# Supplementary Note: Sequential Redesign of a Minibinder against EthD

The target was the ethyl tert-butyl ether degradation protein EthD from Hyphomicrobiales, possibly one domain of it: MIVRTAFFEGVVRPGNEAAFESLLEDTLIPLWRQFPGAEDVSVLRPTVMDDGAPTYALVLATRYPDLATMDRALSSDIREATREPSNILKSLFDGRVFHVTFNGDDLLAKAG

The starting binder was a 69-residue minibinder: MLSRPEREFRRVRRRYRRFRRRARRRGLEGEVAYLIRRAKYFTEMVMLKLEARRRGLDTEFFERVLANF

Backbone model:
Amino acid sequence: MIVRTAFFEGVVRPGNEAAFESLLEDTLIPLWRQFPGAEDVSVLRPTVMDDGAPTYALVLATRYPDLATMDRALSSDIREATREPSNILKSLFDGRVFHVTFNGDDLLAKAG
Amino acid sequence: MLSRPEREFRRVRRRYRRFRRRARRRGLEGEVAYLIRRAKYFTEMVMLKLEARRRGLDTEFFERVLANF
């Protein structure tokens, strides 16, 4: 299976915390739930971190059955709908966003 | 006569343009509150394009407007 993960490495700028959360909850998360062909969508917020770990404001993990399904989601109208809200979200924190696409195994999945 | 998704799209676009014009007059286009509302208008307009596409309607106008948003 394929997991595309967006890492928002950095900190929310002081004073922008409420705006960052409002944009996530009211606009982005409802859209992320609708990614075509996604089998799971997780919004991950750091809570306990080892010394020396990078700081993340947010991590978004989206699971797909294969690369072709992921590519269709990335070309979708849902993806287009996230464009401006995502750009604004990035402006509210001090850091960078990078993506890693993983080829993974779900070790607890049952035979289907 | 325009379809319902296109009528609504044009209505939302007019509201956005009035909002933007007022913000420009006050120098507020860089404010966080303005940017959040701009994002909400954008998302609403894209969702109306999606509805039009699901109904098999031509979306060229929607796409042109959104490309220049």

The structures and the binding outcomes below were all computed, not measured, so every effect on binding should be read as a prediction.

## Round 1: Val46→Ile

The first mutation, Val46→Ile, lay in the binder's helix 2 and added one carbon to an aliphatic side chain. Predicted binding was essentially unchanged, and the starting design remained the baseline. Neither version could be placed on the target with confidence, so there were no contacts to compare. The result fits the modest nature of the swap: both side chains are nonpolar, branched and similar in size.

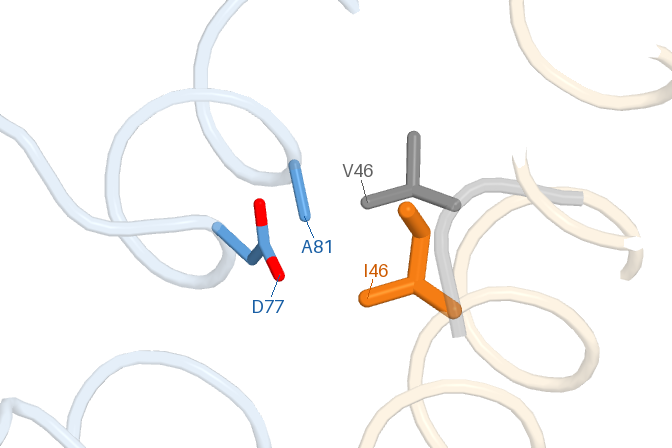
Close-up of Val46→Ile, with the old side chain in gray, the new one in orange and target residues Asp77 and Ala81 in blue. Only one of the repeated predictions is pictured each time, with dashes for its possible hydrogen bonds; the description keeps to bonds found in a majority of the models.

## Round 2: Arg38→Lys + Leu66→Tyr

This round paired Arg38→Lys in the binder's helix 2 with Leu66→Tyr in its helix 3. The pair left predicted binding about level with the baseline, which was kept. Again no reliable pose existed before or after, so the contacts at either position were unknown. Lysine preserves arginine's positive charge, which may be why that swap was tolerated. Because the two mutations were made together, opposing effects cannot be excluded.

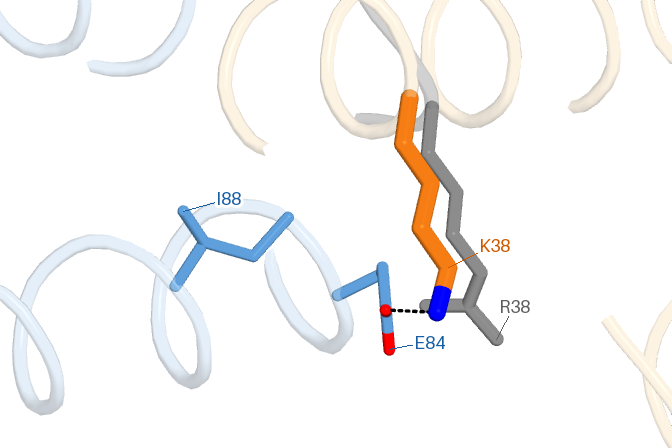
Close-up of Arg38→Lys near target residues Glu84 and Ile88.

## Round 3: Phe42→Asp

Phe42→Asp replaced a large aromatic side chain in helix 2 with a small, negatively charged one. Predicted binding became weaker, and Phe42 was retained. The models gave no dependable placement for either version, so the loss could not be traced to a particular contact. A plausible reason is that aspartate cannot supply the nonpolar surface that phenylalanine offers.

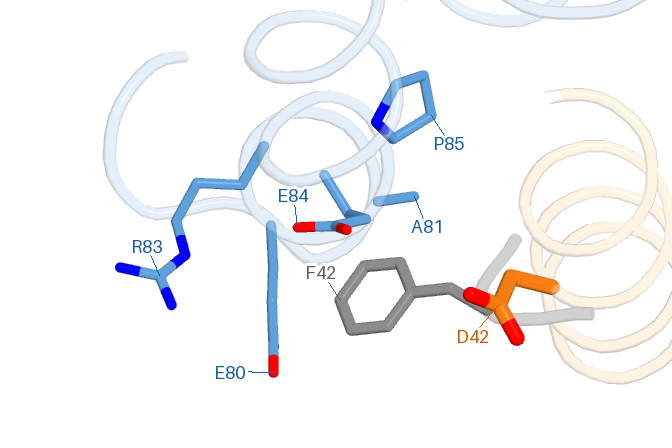
Close-up of Phe42→Asp with target residues Glu80, Ala81, Arg83, Glu84 and Pro85.

## Round 4: Arg38→His + Arg53→Tyr

Two helix 2 arginines were changed at once, Arg38→His and Arg53→Tyr. The double mutant was predicted to bind more weakly than the baseline, so both arginines stayed. With no trustworthy pose on either side of the comparison, their partners on the target could not be named. The pair removed one full positive charge at position 53 and most of another at position 38, since histidine is largely neutral near physiological pH. That loss of charge may have mattered, but the round could not say which position was responsible.

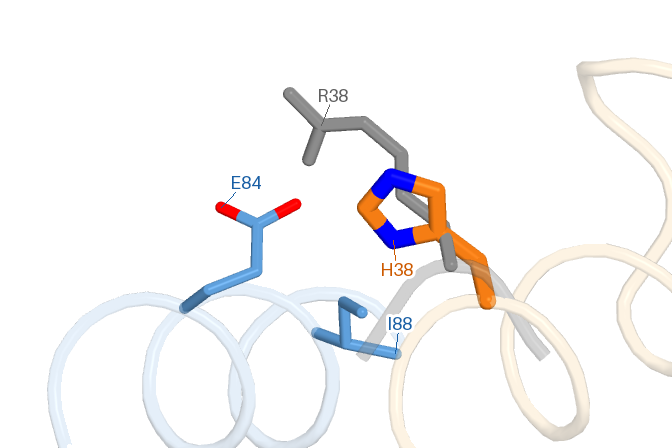
Close-up of Arg38→His near target residues Glu84 and Ile88.

## Round 5: Ala39→Arg

Ala39→Arg put a long, charged side chain where helix 2 had carried only a methyl group. The outcome was weaker predicted binding, and alanine was kept. Contacts were unavailable here too, because neither model settled on a confident pose. One tentative reading is that a positive charge was poorly suited to the surroundings of this position.

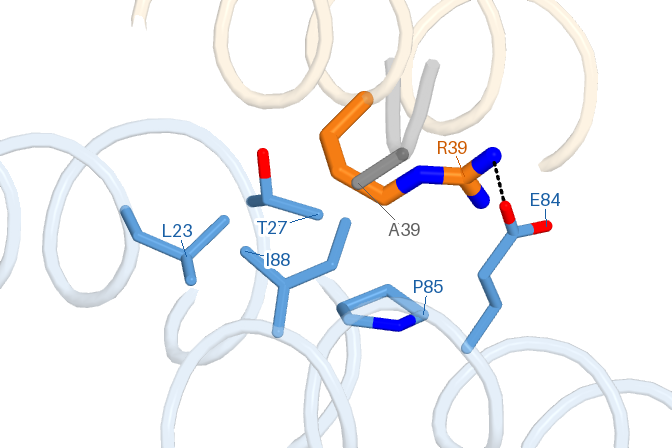
Close-up of Ala39→Arg with target residues Leu23, Thr27, Glu84, Pro85 and Ile88.

## Round 6: Val32→Ile

Val32→Ile, in helix 2, extended a nonpolar side chain by one carbon. Predicted binding was stronger, and the mutation was carried forward as part of a new baseline. The starting design had lacked a confident pose, whereas this variant had one, with Ile32 lightly touching the target's Ser91 and Leu92. The added nonpolar surface may have helped near Leu92, although such slight contacts do not fully explain the gain.

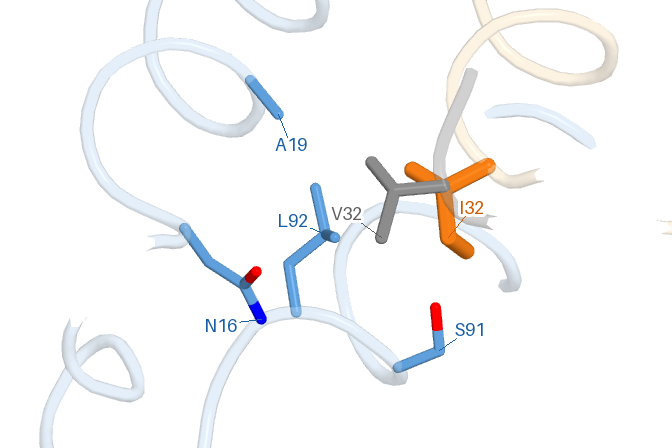
Close-up of Val32→Ile with target residues Asn16, Ala19, Ser91 and Leu92.

## Round 7: Ile36→Leu

Ile36→Leu exchanged two helix 2 side chains of identical composition but different branching. The variant was predicted to bind more weakly, so Ile36 remained in the baseline. Both residues packed against the target's Ala19 and Leu23, and the local contacts therefore looked the same. The visible difference was elsewhere: the binder's Leu50 no longer packed against the target's Gln34. The change in side-chain shape may have had an indirect effect, but the contacts do not show how.

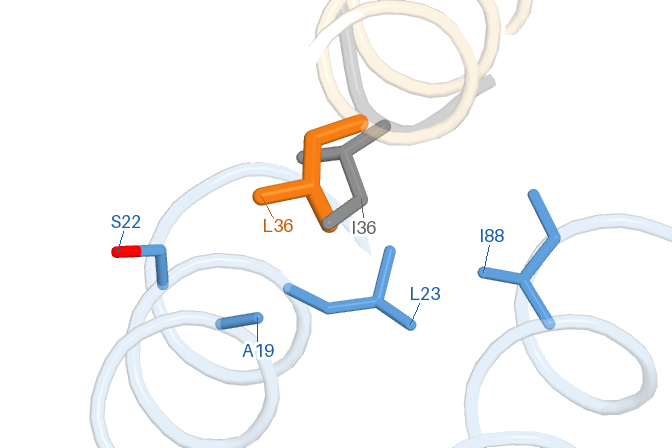
Close-up of Ile36→Leu with target residues Ala19, Ser22, Leu23 and Ile88.

## Round 8: Leu50→Ile

Leu50→Ile was another exchange of equal-sized aliphatic side chains in helix 2. It gave weaker predicted binding, and Leu50 was kept. Leu50 had packed against the target's Gln34 and Ile78; Ile50 packed against Asp77 and Ile78 instead, and the whole binder shifted in its pose. In the new position Ala39 packed on Pro85, Lys40 formed a salt bridge with Asp26, and Phe42 packed on Glu84, while Met47 lost its packing on Gln34. Those gains would not by themselves suggest a weaker binder, so the contacts leave the result largely unexplained.

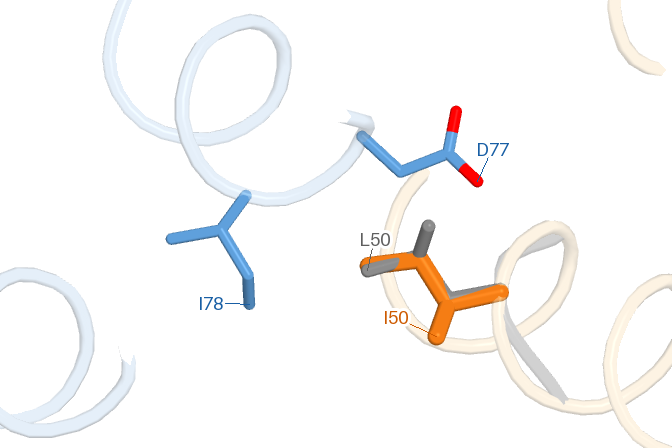
Close-up of Leu50→Ile, with the old binder laid onto the new pose, near target residues Asp77 and Ile78.

## Round 9: Lys49→Met + Arg53→Met

Lys49→Met and Arg53→Met replaced two positively charged helix 2 side chains with uncharged, nonpolar ones. Predicted binding was far weaker, and neither mutation was adopted. In the baseline, both Lys49 and Arg53 formed salt bridges with the target's Asp77. The double mutant had no confident pose, and methionine cannot form a salt bridge. Losing both charge partners of Asp77 is a likely cause, though the separate contributions of the two residues cannot be told apart here.

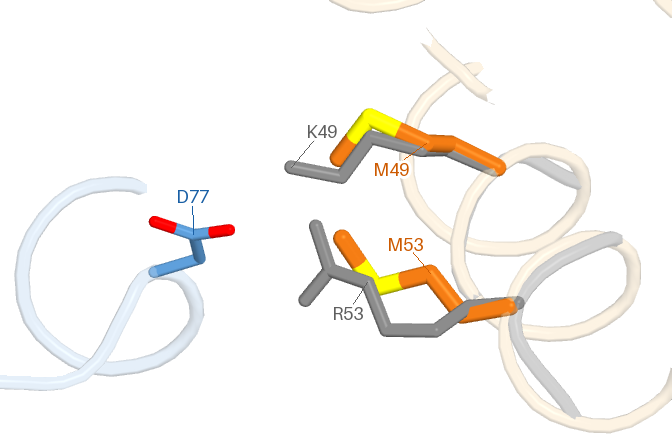
Close-up of Lys49→Met and Arg53→Met, with the variant laid onto the earlier design's pose, near target residue Asp77.

## Round 10: Met47→Tyr

Met47→Tyr swapped a flexible, nonpolar side chain in helix 2 for a bulky aromatic one bearing a hydroxyl group. The predicted loss of binding was large, so Met47 stayed. Methionine had packed against the target's Gln34, but with tyrosine in its place the model no longer gave a confident pose. The rigid ring may have been too large to fit where methionine had been accommodated.

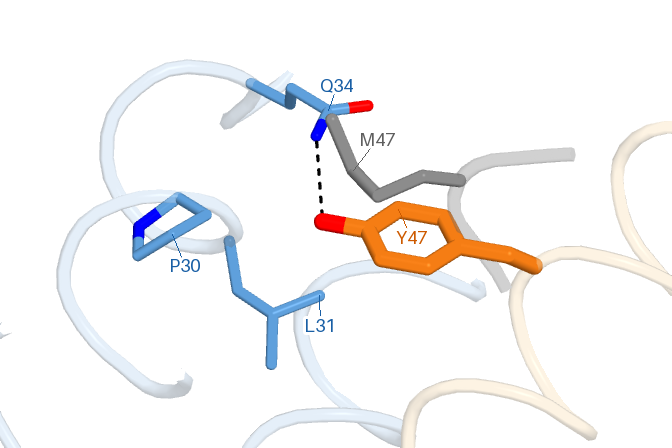
Close-up of Met47→Tyr with target residues Pro30, Leu31 and Gln34.

## Round 11: Leu35→Val + Arg38→His

Leu35→Val shortened an aliphatic side chain in helix 2, while Arg38→His, one turn further along, removed most of a positive charge. Together they made predicted binding far weaker, and the baseline was unchanged. Leu35 had packed on the target's Ile88, and Arg38 had formed a salt bridge with Glu84; the double mutant had no reliable pose. Losing the charge opposite Glu84 is a reasonable suspect, but the shorter residue at position 35 may also have contributed.

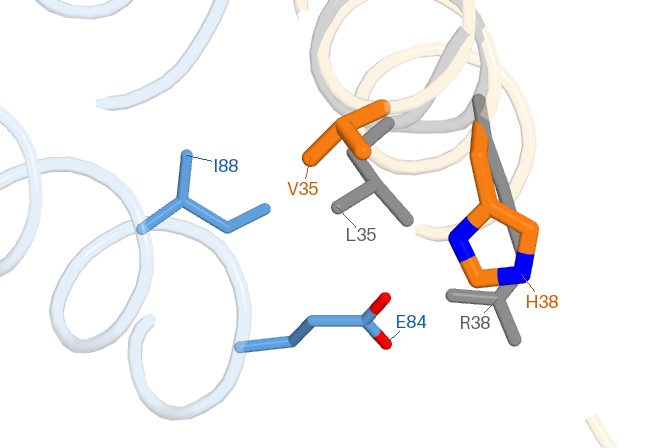
Close-up of Leu35→Val and Arg38→His near target residues Glu84 and Ile88.

## Round 12: Arg38→Asn + Glu63→His

Arg38→Asn, in helix 2, was combined with Glu63→His, in helix 3. This pair also fell far below the baseline in predicted binding, and both original residues were kept. Arg38 had bridged to the target's Glu84, whereas Glu63 had no steady contact with the target. No confident pose survived the change. Neutral asparagine cannot replace arginine's salt bridge, which makes position 38 the likelier source of the loss, though the pairing prevents a firm assignment.

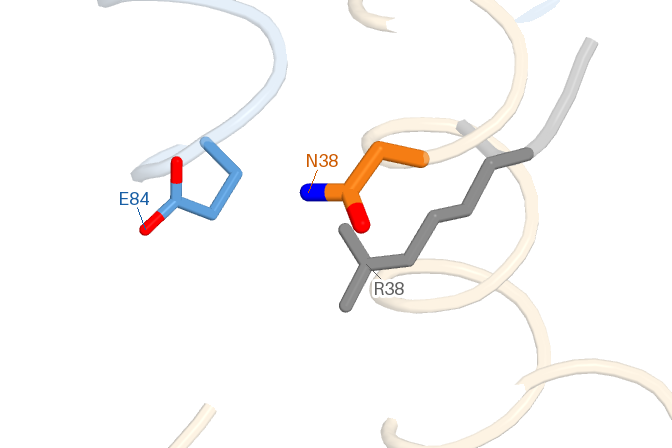
Close-up of Arg38→Asn near target residue Glu84.

## Round 13: Ala39→Leu

Ala39→Leu enlarged a small nonpolar side chain in helix 2. Predicted binding was far stronger, and Leu39 joined Ile32 in the new baseline. Ala39 had only grazed the target's Leu23, Thr27, Pro85 and Ile88, while Leu39 packed against Glu84 and Pro85. Met47 also gained packing on the target's Pro30 and Leu31. The larger nonpolar surface at position 39 probably accounts for at least part of the improvement.

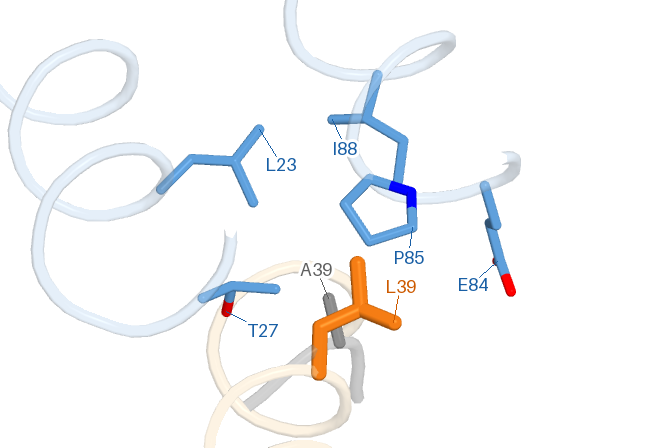
Close-up of Ala39→Leu with target residues Leu23, Thr27, Glu84, Pro85 and Ile88.

## Round 14: Leu35→Gln + Met47→Leu

Leu35→Gln introduced a polar side chain in helix 2, and Met47→Leu exchanged one nonpolar side chain for another in the same helix. The pair was predicted to bind more strongly, and both mutations entered the baseline. Leu35 had made slight contact with the target's Ile88; Gln35 lightly touched both Glu84 and Ile88. At position 47, packing on Pro30, Leu31 and Gln34 narrowed to Gln34 alone. Elsewhere, Val46 now packed on Ala81, and Arg54 formed a hydrogen bond with Gln34. These new contacts may have outweighed the narrower packing, but the gain belongs to the pair and cannot be divided between its members.

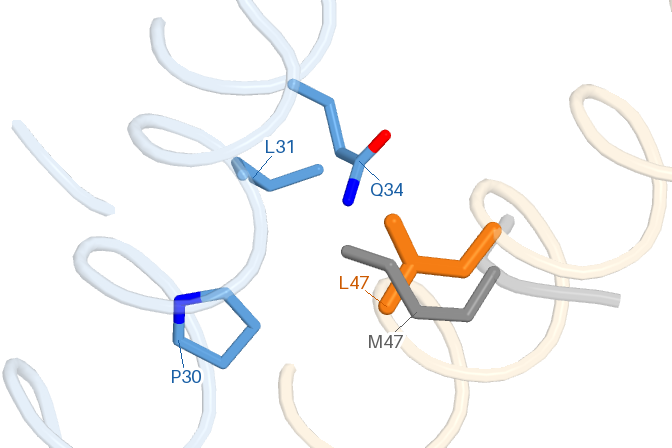
Close-up of Met47→Leu with target residues Pro30, Leu31 and Gln34.

## Round 15: Leu50→Val

Leu50→Val trimmed an aliphatic side chain in helix 2. Predicted binding stayed about the same, so the baseline kept Leu50. Leucine had packed on the target's Gln34, while valine packed on Ile78, and Leu47 gained packing on Leu31. One nonpolar contact appears to have been traded for others, which would fit the level result.

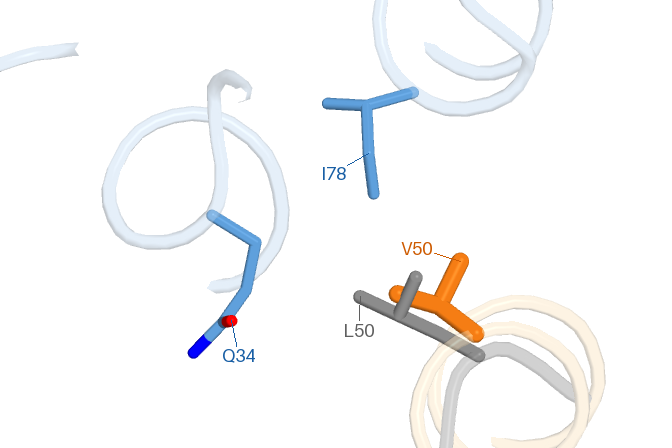
Close-up of Leu50→Val with target residues Gln34 and Ile78.

## Round 16: Lys49→Tyr

Lys49→Tyr exchanged a positively charged helix 2 side chain for a neutral aromatic one. It was predicted to bind more weakly, and Lys49 was retained. The lysine's salt bridge with the target's Asp77 was reduced to a light touch from tyrosine. Leu39 also lost its packing on Ile88, as did Val46 on Ala81. Tyrosine offers no positive charge to pair with aspartate, the most direct explanation for the decline.

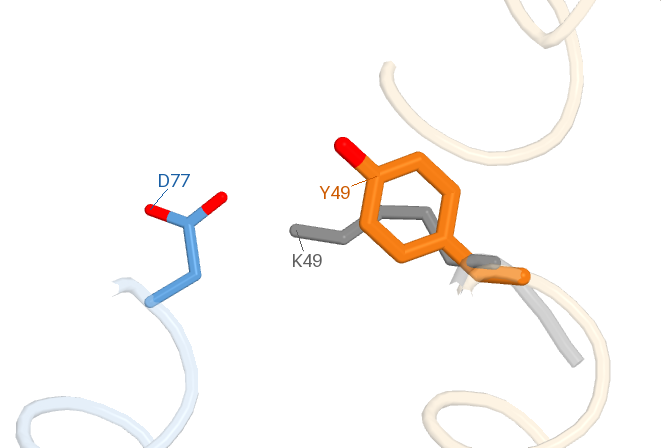
Close-up of Lys49→Tyr near target residue Asp77.

## Final design

The best design overall was the baseline set in round 14, carrying Val32→Ile, Leu35→Gln, Ala39→Leu and Met47→Leu. Its predicted binding was far stronger than that of the starting binder, and its modelled interface was confident: MLSRPEREFRRVRRRYRRFRRRARRRGLEGEIAYQIRRLKYFTEMVLLKLEARRRGLDTEFFERVLANF

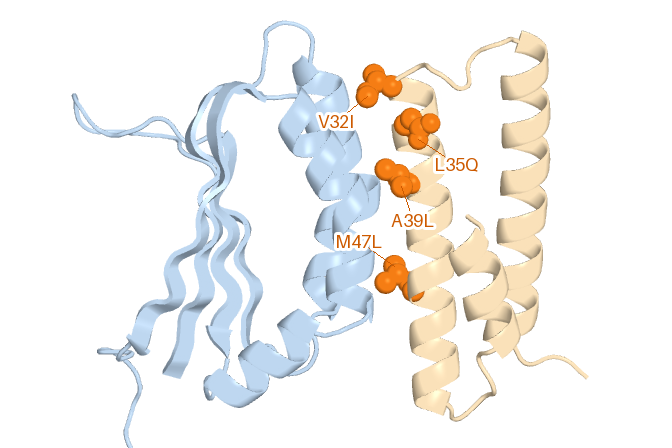
The whole final complex, with the target in pale blue, the binder in pale orange and the side chains that differ from the start shown as orange spheres.

## What this target wants from a binder

The predictions favor a binder that presents helix 2 to the target, with nonpolar side chains set among positive charges. Position 39 gave the clearest lesson: leucine, packing near Pro85 and Ile88, was strongly preferred to alanine, whereas arginine was disfavored. Isoleucine was favored at position 32, and at position 36, where it packed on Ala19, Ser22 and Leu23, it was preferred to leucine.

Positive charge was favored opposite the target's acidic residues. Lys49 and Arg53 both paired with Asp77; replacing Lys49 alone weakened predicted binding, while Arg53 was only ever changed alongside another residue. Arg38 paired with Glu84. Every pair of mutations that replaced it with histidine or asparagine did worse, while a pair containing lysine held level, so a full positive charge is the sensible choice there, if not a proven need.

Position 47 favored a flexible, nonpolar side chain near Gln34: tyrosine was strongly disfavored, and leucine appeared in an improved pair. Position 35 tolerated glutamine in that same pair, so it may not need a nonpolar residue. Position 50 was less settled, since isoleucine did worse in an earlier baseline and valine matched leucine in a later one. Phe42, which packed on Ala81 in the final model, should not be exchanged for an acidic residue. Val46 packed on Leu31 and Ala81, and isoleucine there made no difference when tried in the starting design.

The main things to avoid are neutralizing the charges that face Asp77 and Glu84, placing a charge at position 39, and forcing an aromatic ring into position 47.